User: The target is a START-like domain-containing protein from Bacteroidales: MERKQFQKEYPLKNVSRTALWRLISMPGGLTEWFCDKVTVDHDFYTFTWNGNQQTAKLITKHQDERIKFQWEEDEGTKHFFEMSIAKLELTGMVELIVKDVADTDDVDDSIVLWDSLIERLKRKLGLN

The starting binder is a nanobody: EVQLVESGGGLVQAGGSLRLSCVASGITLGVIFIAWYRQPPGNERDWVATIISSDDIYADSVKGRFTVSRDNAKNTLYLQMNSLEPEDTATYYCWDFRRSIWGQGTLVTVSS

The predicted pose of the binder on its target:
Amino acid sequence: MERKQFQKEYPLKNVSRTALWRLISMPGGLTEWFCDKVTVDHDFYTFTWNGNQQTAKLITKHQDERIKFQWEEDEGTKHFFEMSIAKLELTGMVELIVKDVADTDDVDDSIVLWDSLIERLKRKLGLN
Amino acid sequence: EVQLVESGGGLVQAGGSLRLSCVASGITLGVIFIAWYRQPPGNERDWVATIISSDDIYADSVKGRFTVSRDNAKNTLYLQMNSLEPEDTATYYCWDFRRSIWGQGTLVTVSS
């Protein structure tokens, strides 16, 4: 099955770049919405969901701008997931941009999952 | 080697309840994002519910009637379906996002 890169933009009302950066880049922030637990060993982030662990390698981290990971089972491929922050010049709103990969037939379902995760994020930010 | 197997479907009268199971095999602590989907006869798959950690998110059509849960010791996910309606008739699937793995499905038929 061919893997396809996709991206989804989430405009966030009344959110600062710094507040969003903490939530998407720091272990303490990630555990508020993304997973139950994060442990970091050098560049390796181990995420826990309901006692199940998955490890990703940190590929890129640009303060207040973007963070990019590669899951261990994707090692050697061009498959990554990335979260980045943009500021819309016209409105000044902060936008979270998610880039990921999925099998072509699963892209729409993968977006539904990201939408679910971002709803958790919005609840932690007090947005609804 | 990695498989998700749904079970617990069957014929049930409207207003009744069923509990579906999704047993994972060949997976060692790697199941992160699991969702339940359903496919009504002759229609596309519809999202039903997502379980993330201790938080669950449901489609509006099933809120208050369906509950998801997990038993890590049995490597099993559950969908408890209450107050079933004929519109809930579908083949139900569990799906592992990270591995792009679907189960074979279990048929639920709700009679009026």
């Amino acid at each position: 099955m061919e893997r396809k890169q996709f991206q989804k933009e989430y405009p966030l009302k009344n959110v600062s770049r710094t507040a969003l950066w903490r939530l998407i880049s720091m272990p303490g922030g990630l555990t508020e919405w993304f997973c139950d637990k994060v442990t970091v060993d050098h560049d390796f982030y181990t995420f826990t969901w309901n006692g199940n662990q998955q490890t990703a390698k940190l590929i890129t981290k640009h303060q207040d701008e973007r963070i990019k990971f590669q899951w261990e089972e994707d090692e050697g491929t061009k498959h990554f997931f990335e979260m980045s922050i943009a500021k819309l010049e016209l409105t000044g709103m902060v936008e979270l941009i998610v880039k990921d990969v999925a099998d072509t037939d699963d892209v729409d379902d993968s977006i539904v999952l990201w939408d679910s995760l971002i709803e958790r994020l919005k609840r932690k930010l007090g947005l609804n | 080697e990695v498989q998700l197997v749904e079970s617990g479907g069957g014929l049930v009268q409207a207003g009744g309840s069923l509990r579906l199971s999704c047993v994972a095999s060949g997976i060692t602590l790697g199941v992160i994002f699991i969702a339940w989907y359903r496919q009504p006869p002759g229609n596309e798959r519809d999202w039903v519910a997502t379980i993330i950690s201790s938080d669950d998110i449901y489609a509006d059509s099933v809120k208050g009637r369906f509950t998801v849960s997990r038993d890590n010791a049995k490597n099993t996910l559950y969908l408890q379906m209450n107050s079933l309606e004929p519109e809930d008739t579908a083949t139900y699937y569990c799906w592992d996002f990270r591995r792009s793995i679907w189960g074979q499905g279990t048929l639920v038929t709700v009679s009026s």

Where is the site?

Advisor: It spans a helical stretch of the target, including D106, D109, L113, S116, L117 and R120, and nearby strands and loops carrying D36, W49 to Q54, W71 and E73. All structures and outcomes here are computed, not measured. Numbering runs sequentially along each chain, without an antibody scheme. Each candidate is compared with the reference, the best design so far.

User: The starting nanobody has no reliable pose, so its contacts are unknown. With F97→A in CDR3, is binding tightened or loosened?

Advisor: Greatly tightened, by the prediction. The binder now settles into a pose, with A97 just grazing target L113. Alanine adds little contact, so the phenylalanine was probably in the way. This becomes the reference.

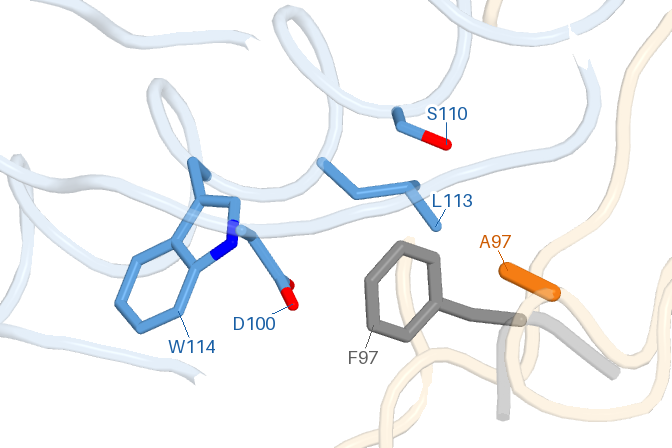
F97→A near target L113 and W114, with the old side chain gray, the new one orange and target residues blue. Here and below, any dashes link polar atoms that lie close in one sampled model; only those that persist from model to model count as bonds in the text.

User: In CDR2, I52 rests on target L117 and R120, S54 grazes D36 and N50, and D55 forms a salt bridge with R120. CDR3's S100 hydrogen-bonds to target D103. Do I52→D, S54→Y, D55→A and S100→L make the binder less effective?

Advisor: Yes, it is predicted to be far less effective, with no reliable pose. Putting a charge against leucine and removing a salt bridge could both hurt, but no change is isolated.

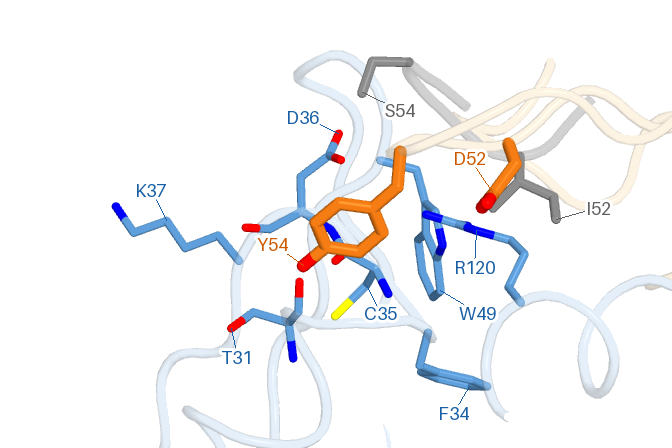
I52→D and S54→Y laid onto the reference pose, near target D36, W49 and R120.

User: CDR1's F33 lies against target L113, W114 and L117. Does the F33→L candidate lose affinity?

Advisor: Yes, predicted affinity falls sharply. Leucine keeps L113 and L117 but misses W114, although binder A35 now meets L113. The smaller side chain seems to fill this hydrophobic patch less well in this setting.

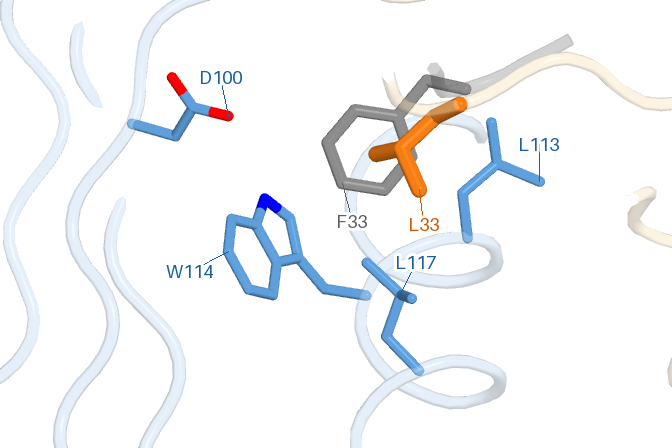
F33→L beside target L113, W114 and L117.

User: CDR2's D56 has no lasting target contact. Does D56→N strengthen or weaken the complex?

Advisor: It strengthens the modelled complex and is carried forward. N56 has no lasting contact either, but binder I32 now reaches target W71. Shedding a negative charge may help near an acidic site, though the contacts don't establish why.

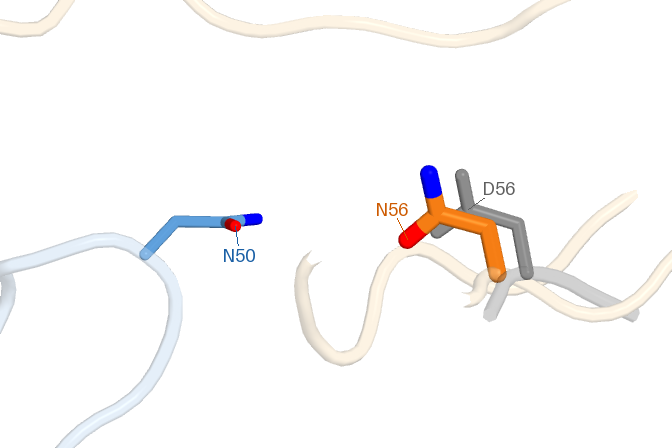
D56→N with target N50.

User: CDR1's I32 sits against target F34, W49 and W71. With I32→G, is binding tightened or loosened?

Advisor: Loosened, by the look of the model. Glycine only brushes W49. Binder F33 trades target W114 for F34 and W49, and binder D55 pairs with target R123, but these apparently don't replace isoleucine's packing among the aromatic rings.

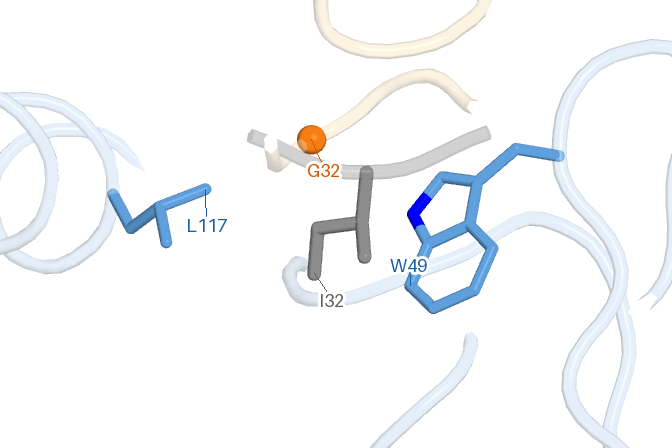
I32→G near target W49 and L117, with the old binder laid onto the new pose.

User: Besides I32 on those rings, CDR2's S53 hydrogen-bonds to target D36 and N50, and I57 leans on target S116. Do I32→T, S53→Y, S54→G and I57→K render the binder less effective?

Advisor: Yes, far less in the prediction. T32 hydrogen-bonds to target W49, Y53 spreads over C35, D36, W49 and R120, and G54 has no steady partner. K57 lands near target R123, so repulsion may contribute, alongside the bulk at 53.

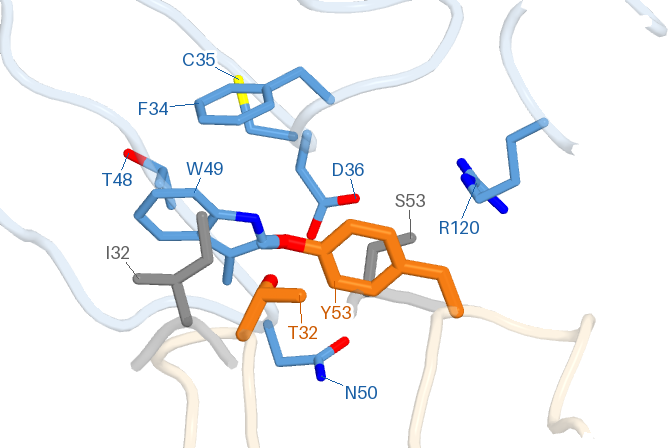
S53→Y and I32→T near target C35, D36, W49 and R120.

User: CDR1's A35 grazes target L113, I52 and S53 hold their CDR2 contacts, and S100 hydrogen-bonds to target R3 and D103. Does a candidate with A35→S, I52→L, S53→T and S100→A lose affinity?

Advisor: Yes, a large loss is predicted, and no dependable pose remains. Alanine cannot make serine's side-chain hydrogen bonds, and CDR2 may be sensitive to branching, but the blame can't be divided.

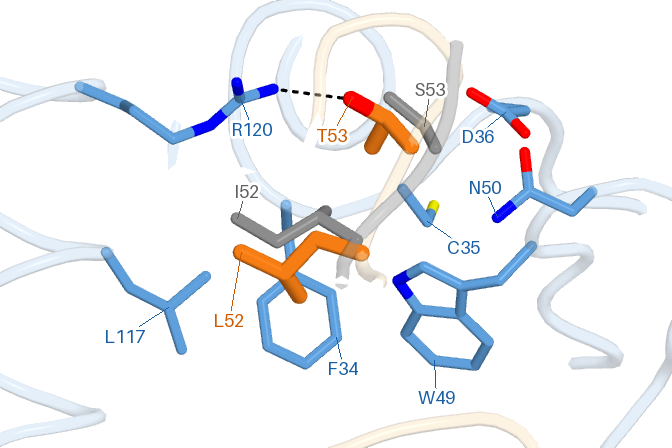
S53→T and I52→L near target D36, N50, L117 and R120.

User: CDR1's V31 touches target W49, N52 and Q54, while binder I32, F33 and I52 cover the aromatic rings and helix leucines. Do V31→L, I32→A, F33→L and I52→F strengthen or weaken the complex?

Advisor: They weaken it greatly, as modelled. L31 makes only glancing contacts, A32 keeps just target W49, and L33 loses W114. F52 adds W49, which apparently cannot offset the thinner CDR1 packing.

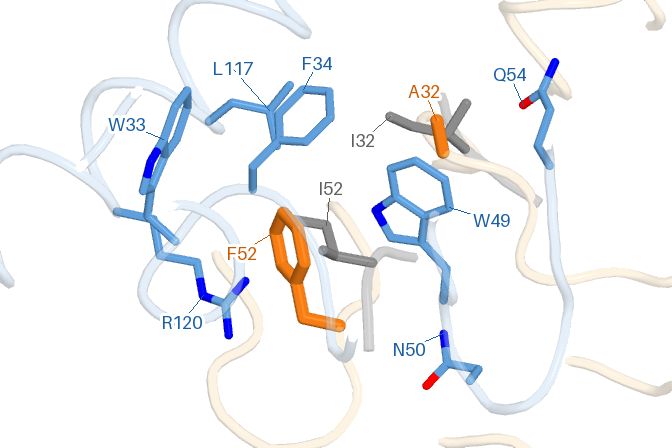
I52→F and I32→A near target F34, W49, L117 and R120.

User: With N56 in place, F33 still contacts target L113, W114 and L117. Does F33→L alone now tighten or loosen binding?

Advisor: It loosens predicted binding. Leucine retains only L113, again suggesting that the ring's reach matters with the surrounding loop as it stands.

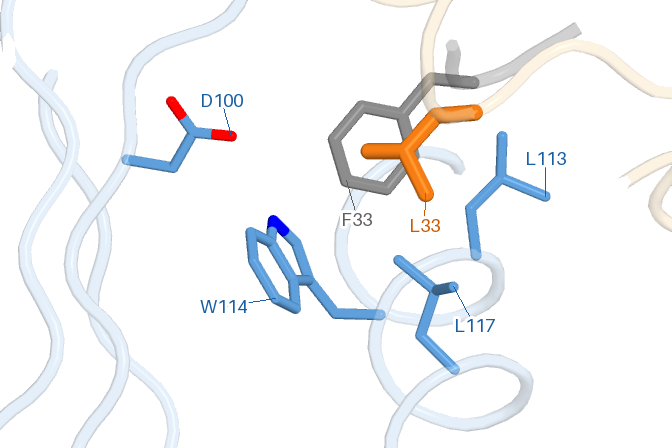
F33→L in the N56 background, beside target L113, W114 and L117.

User: Does V31→L alone, where valine meets target W49, N52 and Q54, make the binder less effective?

Advisor: Yes, it is expected to bind less well. Leucine keeps those partners and adds Q53, but binder I32 shifts from target W71 to L117. The longer side chain may displace its neighbour, so an added contact need not mean a better fit.

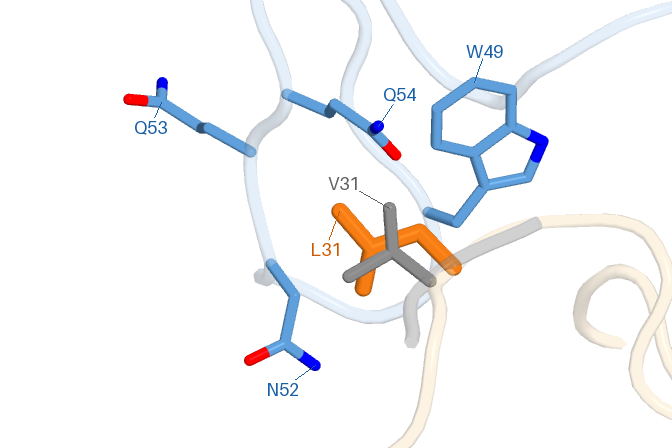
V31→L against target W49, N52, Q53 and Q54.

User: CDR2's N56 has no steady partner on the target. Does the N56→F candidate lose affinity?

Advisor: Yes, computed affinity drops steeply. The ring finds no partner either, and binder S53 gains contact with target W49. The contacts don't explain the loss; an effect on loop shape is possible.

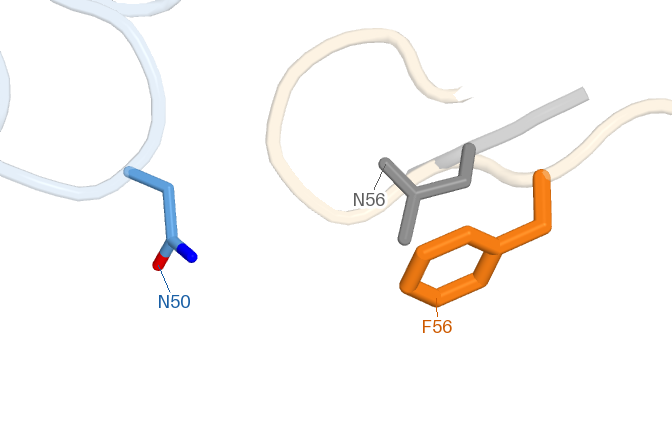
N56→F with target N50.

User: CDR3's R98 lies on target W71 and forms salt bridges with E73 and D74, close to the like-charged R3. CDR2's I51 skims target N50, while F33 and S53 sit as before. Do F33→L, I51→T, S53→D and R98→E strengthen or weaken the complex?

Advisor: They weaken it severely in the prediction, leaving no trustworthy pose. Both new acids replace residues that faced target acids, so repulsion is a plausible contributor.

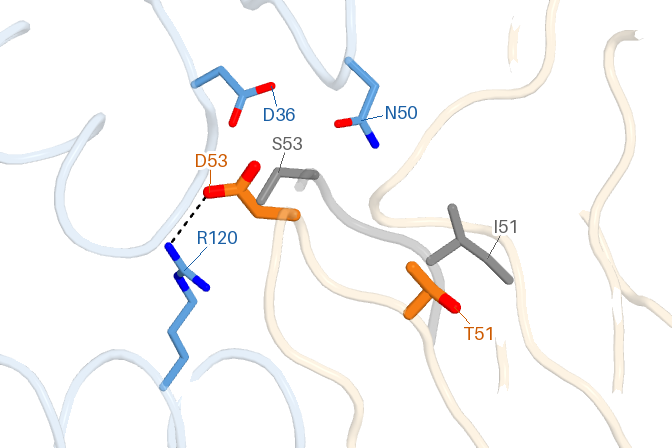
S53→D and I51→T near target D36, N50 and R120.

User: CDR2's T50 hydrogen-bonds to target S116. With T50→L, plus F33→I at the hydrophobic patch and R98→L and S100→R at CDR3's polar contacts, is binding tightened or loosened?

Advisor: Much loosened, the model suggests. L50 touches target V112 and L113 without the hydrogen bond, and I33 keeps only L113. L98 rests on target Q54 and W71, while R100 pairs with D74 but sits against the positive R3. Lost polar bonds and repulsion may both count.

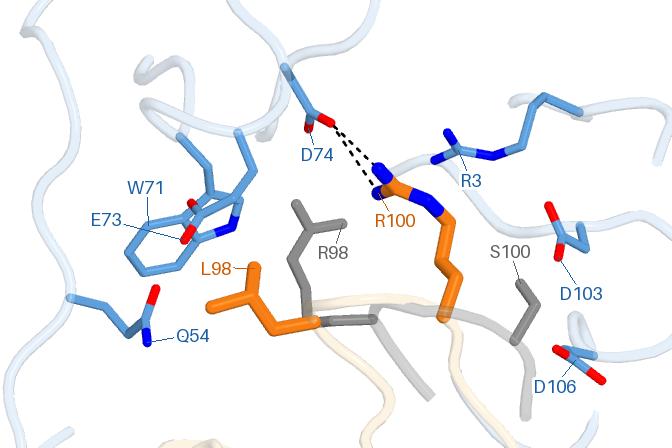
R98→L and S100→R near target R3, Q54, W71 and D74.

User: CDR3's W95 covers target D106, D109, S110 and L113. Binder N56 is unpartnered, I57 touches S116, and R98 pairs with the target's acids. Do N56→Q, I57→V, W95→F and R98→Y make the binder less effective?

Advisor: No, it is predicted to be about equally effective, and the reference stays. Q56 remains unpartnered, V57 only skims target S116, and F95 loses S110. Y98 lies on target Q54, W71 and E73 and hydrogen-bonds to E73, perhaps compensating for the lost salt bridges.

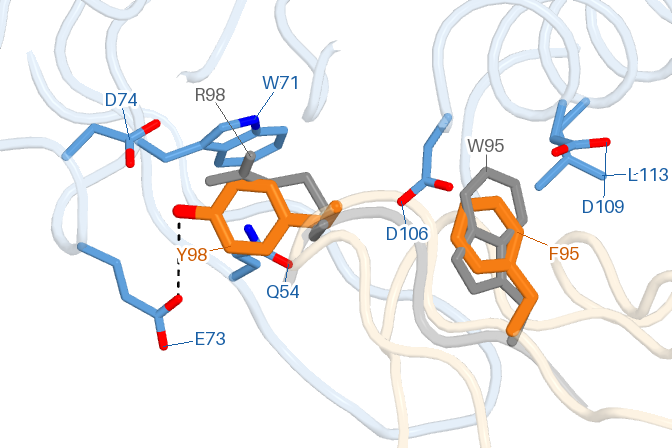
R98→Y and W95→F near target W71, E73, D106 and D109.

User: Binder S53 hydrogen-bonds to target D36 and, through its backbone, N50. Does S53→Y alone cost affinity?

Advisor: Yes, a great deal of predicted affinity. Tyrosine contacts target F34, C35, D36, W49 and N50 and bonds to the C35 backbone, but both original hydrogen bonds disappear. This spot seems to suit serine's small size and bonding geometry.

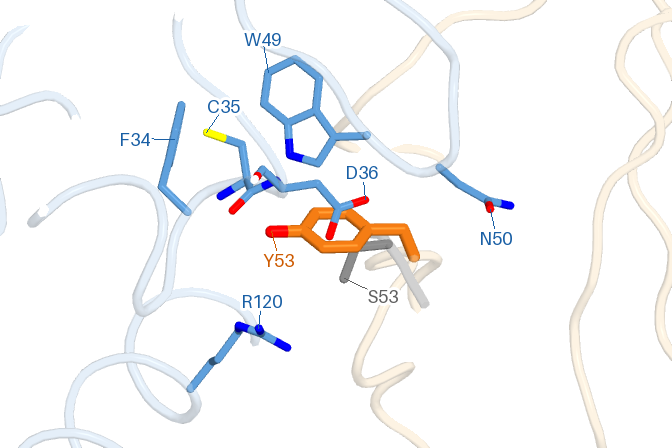
S53→Y among target F34, C35, D36, W49 and N50.

User: Binder V31 and I32 both touch target W49, F33 covers L113, W114 and L117, and R98 pairs with E73 and D74. Do V31→I, I32→G, F33→L and R98→N strengthen or weaken the complex?

Advisor: They greatly strengthen the predicted complex, and all are carried forward. I31 makes a backbone-to-backbone hydrogen bond with target Q53, G32's backbone bonds to N52, and L33 lies on W49 and L113. N98 hydrogen-bonds to target Q54 and keeps W71, with no like charge beside R3. Binder I52 gains a backbone bond with target N50, although the S53 bond to target D36 and the S100 bond to D103 go.

I32→G and F33→L each hurt alone, so context matters. Glycine may let the altered loop settle along the target's strand, but no single change can take the credit.

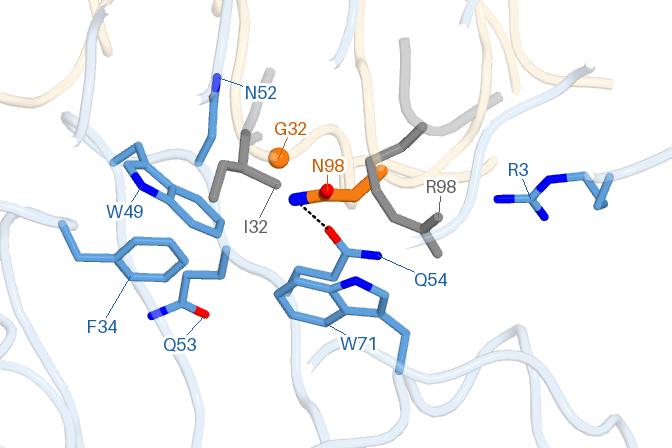
R98→N and I32→G near target W49, N52, Q53, Q54 and W71.

User: Binder I52 now nestles against target C35, L117 and R120, besides that backbone bond. With I52→D, is binding tightened or loosened?

Advisor: Greatly loosened, by the prediction, with no reliable pose. Aspartate might seem a partner for R120, but this position probably needs nonpolar packing, and burying a charge is costly.

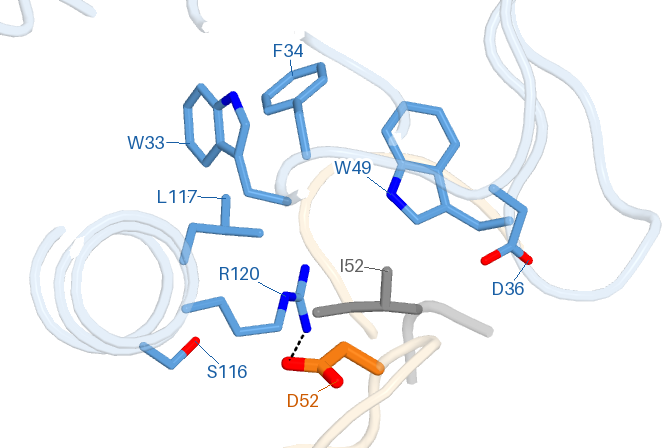
I52→D near target F34, W49, L117 and R120.

User: Which design is best overall?

Advisor: The one carrying V31→I, I32→G, F33→L, D56→N, F97→A and R98→N, with a confidently modelled interface and far better predicted binding than the start: EVQLVESGGGLVQAGGSLRLSCVASGITLGIGLIAWYRQPPGNERDWVATIISSDNIYADSVKGRFTVSRDNAKNTLYLQMNSLEPEDTATYYCWDANRSIWGQGTLVTVSS

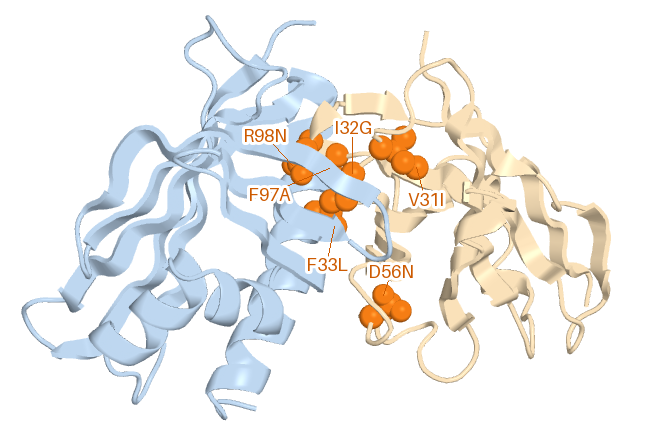
The final complex, with the target pale blue, the binder pale orange and side chains that differ from the start as orange spheres.

User: What does this target want from a binder?

Advisor: Along the target's helix, the predictions favor nonpolar packing flanked by complementary charges. Binder L33 and I52 cover target L113 and L117, D55 pairs with target R120, and framework R45 pairs with target D106 and D109. Binder Y37, W47, W95 and W102 add aromatic packing, and T50 hydrogen-bonds to target S116.

Along target N50 to Q54, they favor backbone hydrogen bonds from binder positions 31, 32 and 52, with I31, G32, L33 and N98 adopted as a set. They also favor a small residue at 97, serine at 53 and a neutral amide at 56. They disfavor aspartate at 52, aromatic rings at 53, 56 or 97, and trimming 32 or 33 in isolation.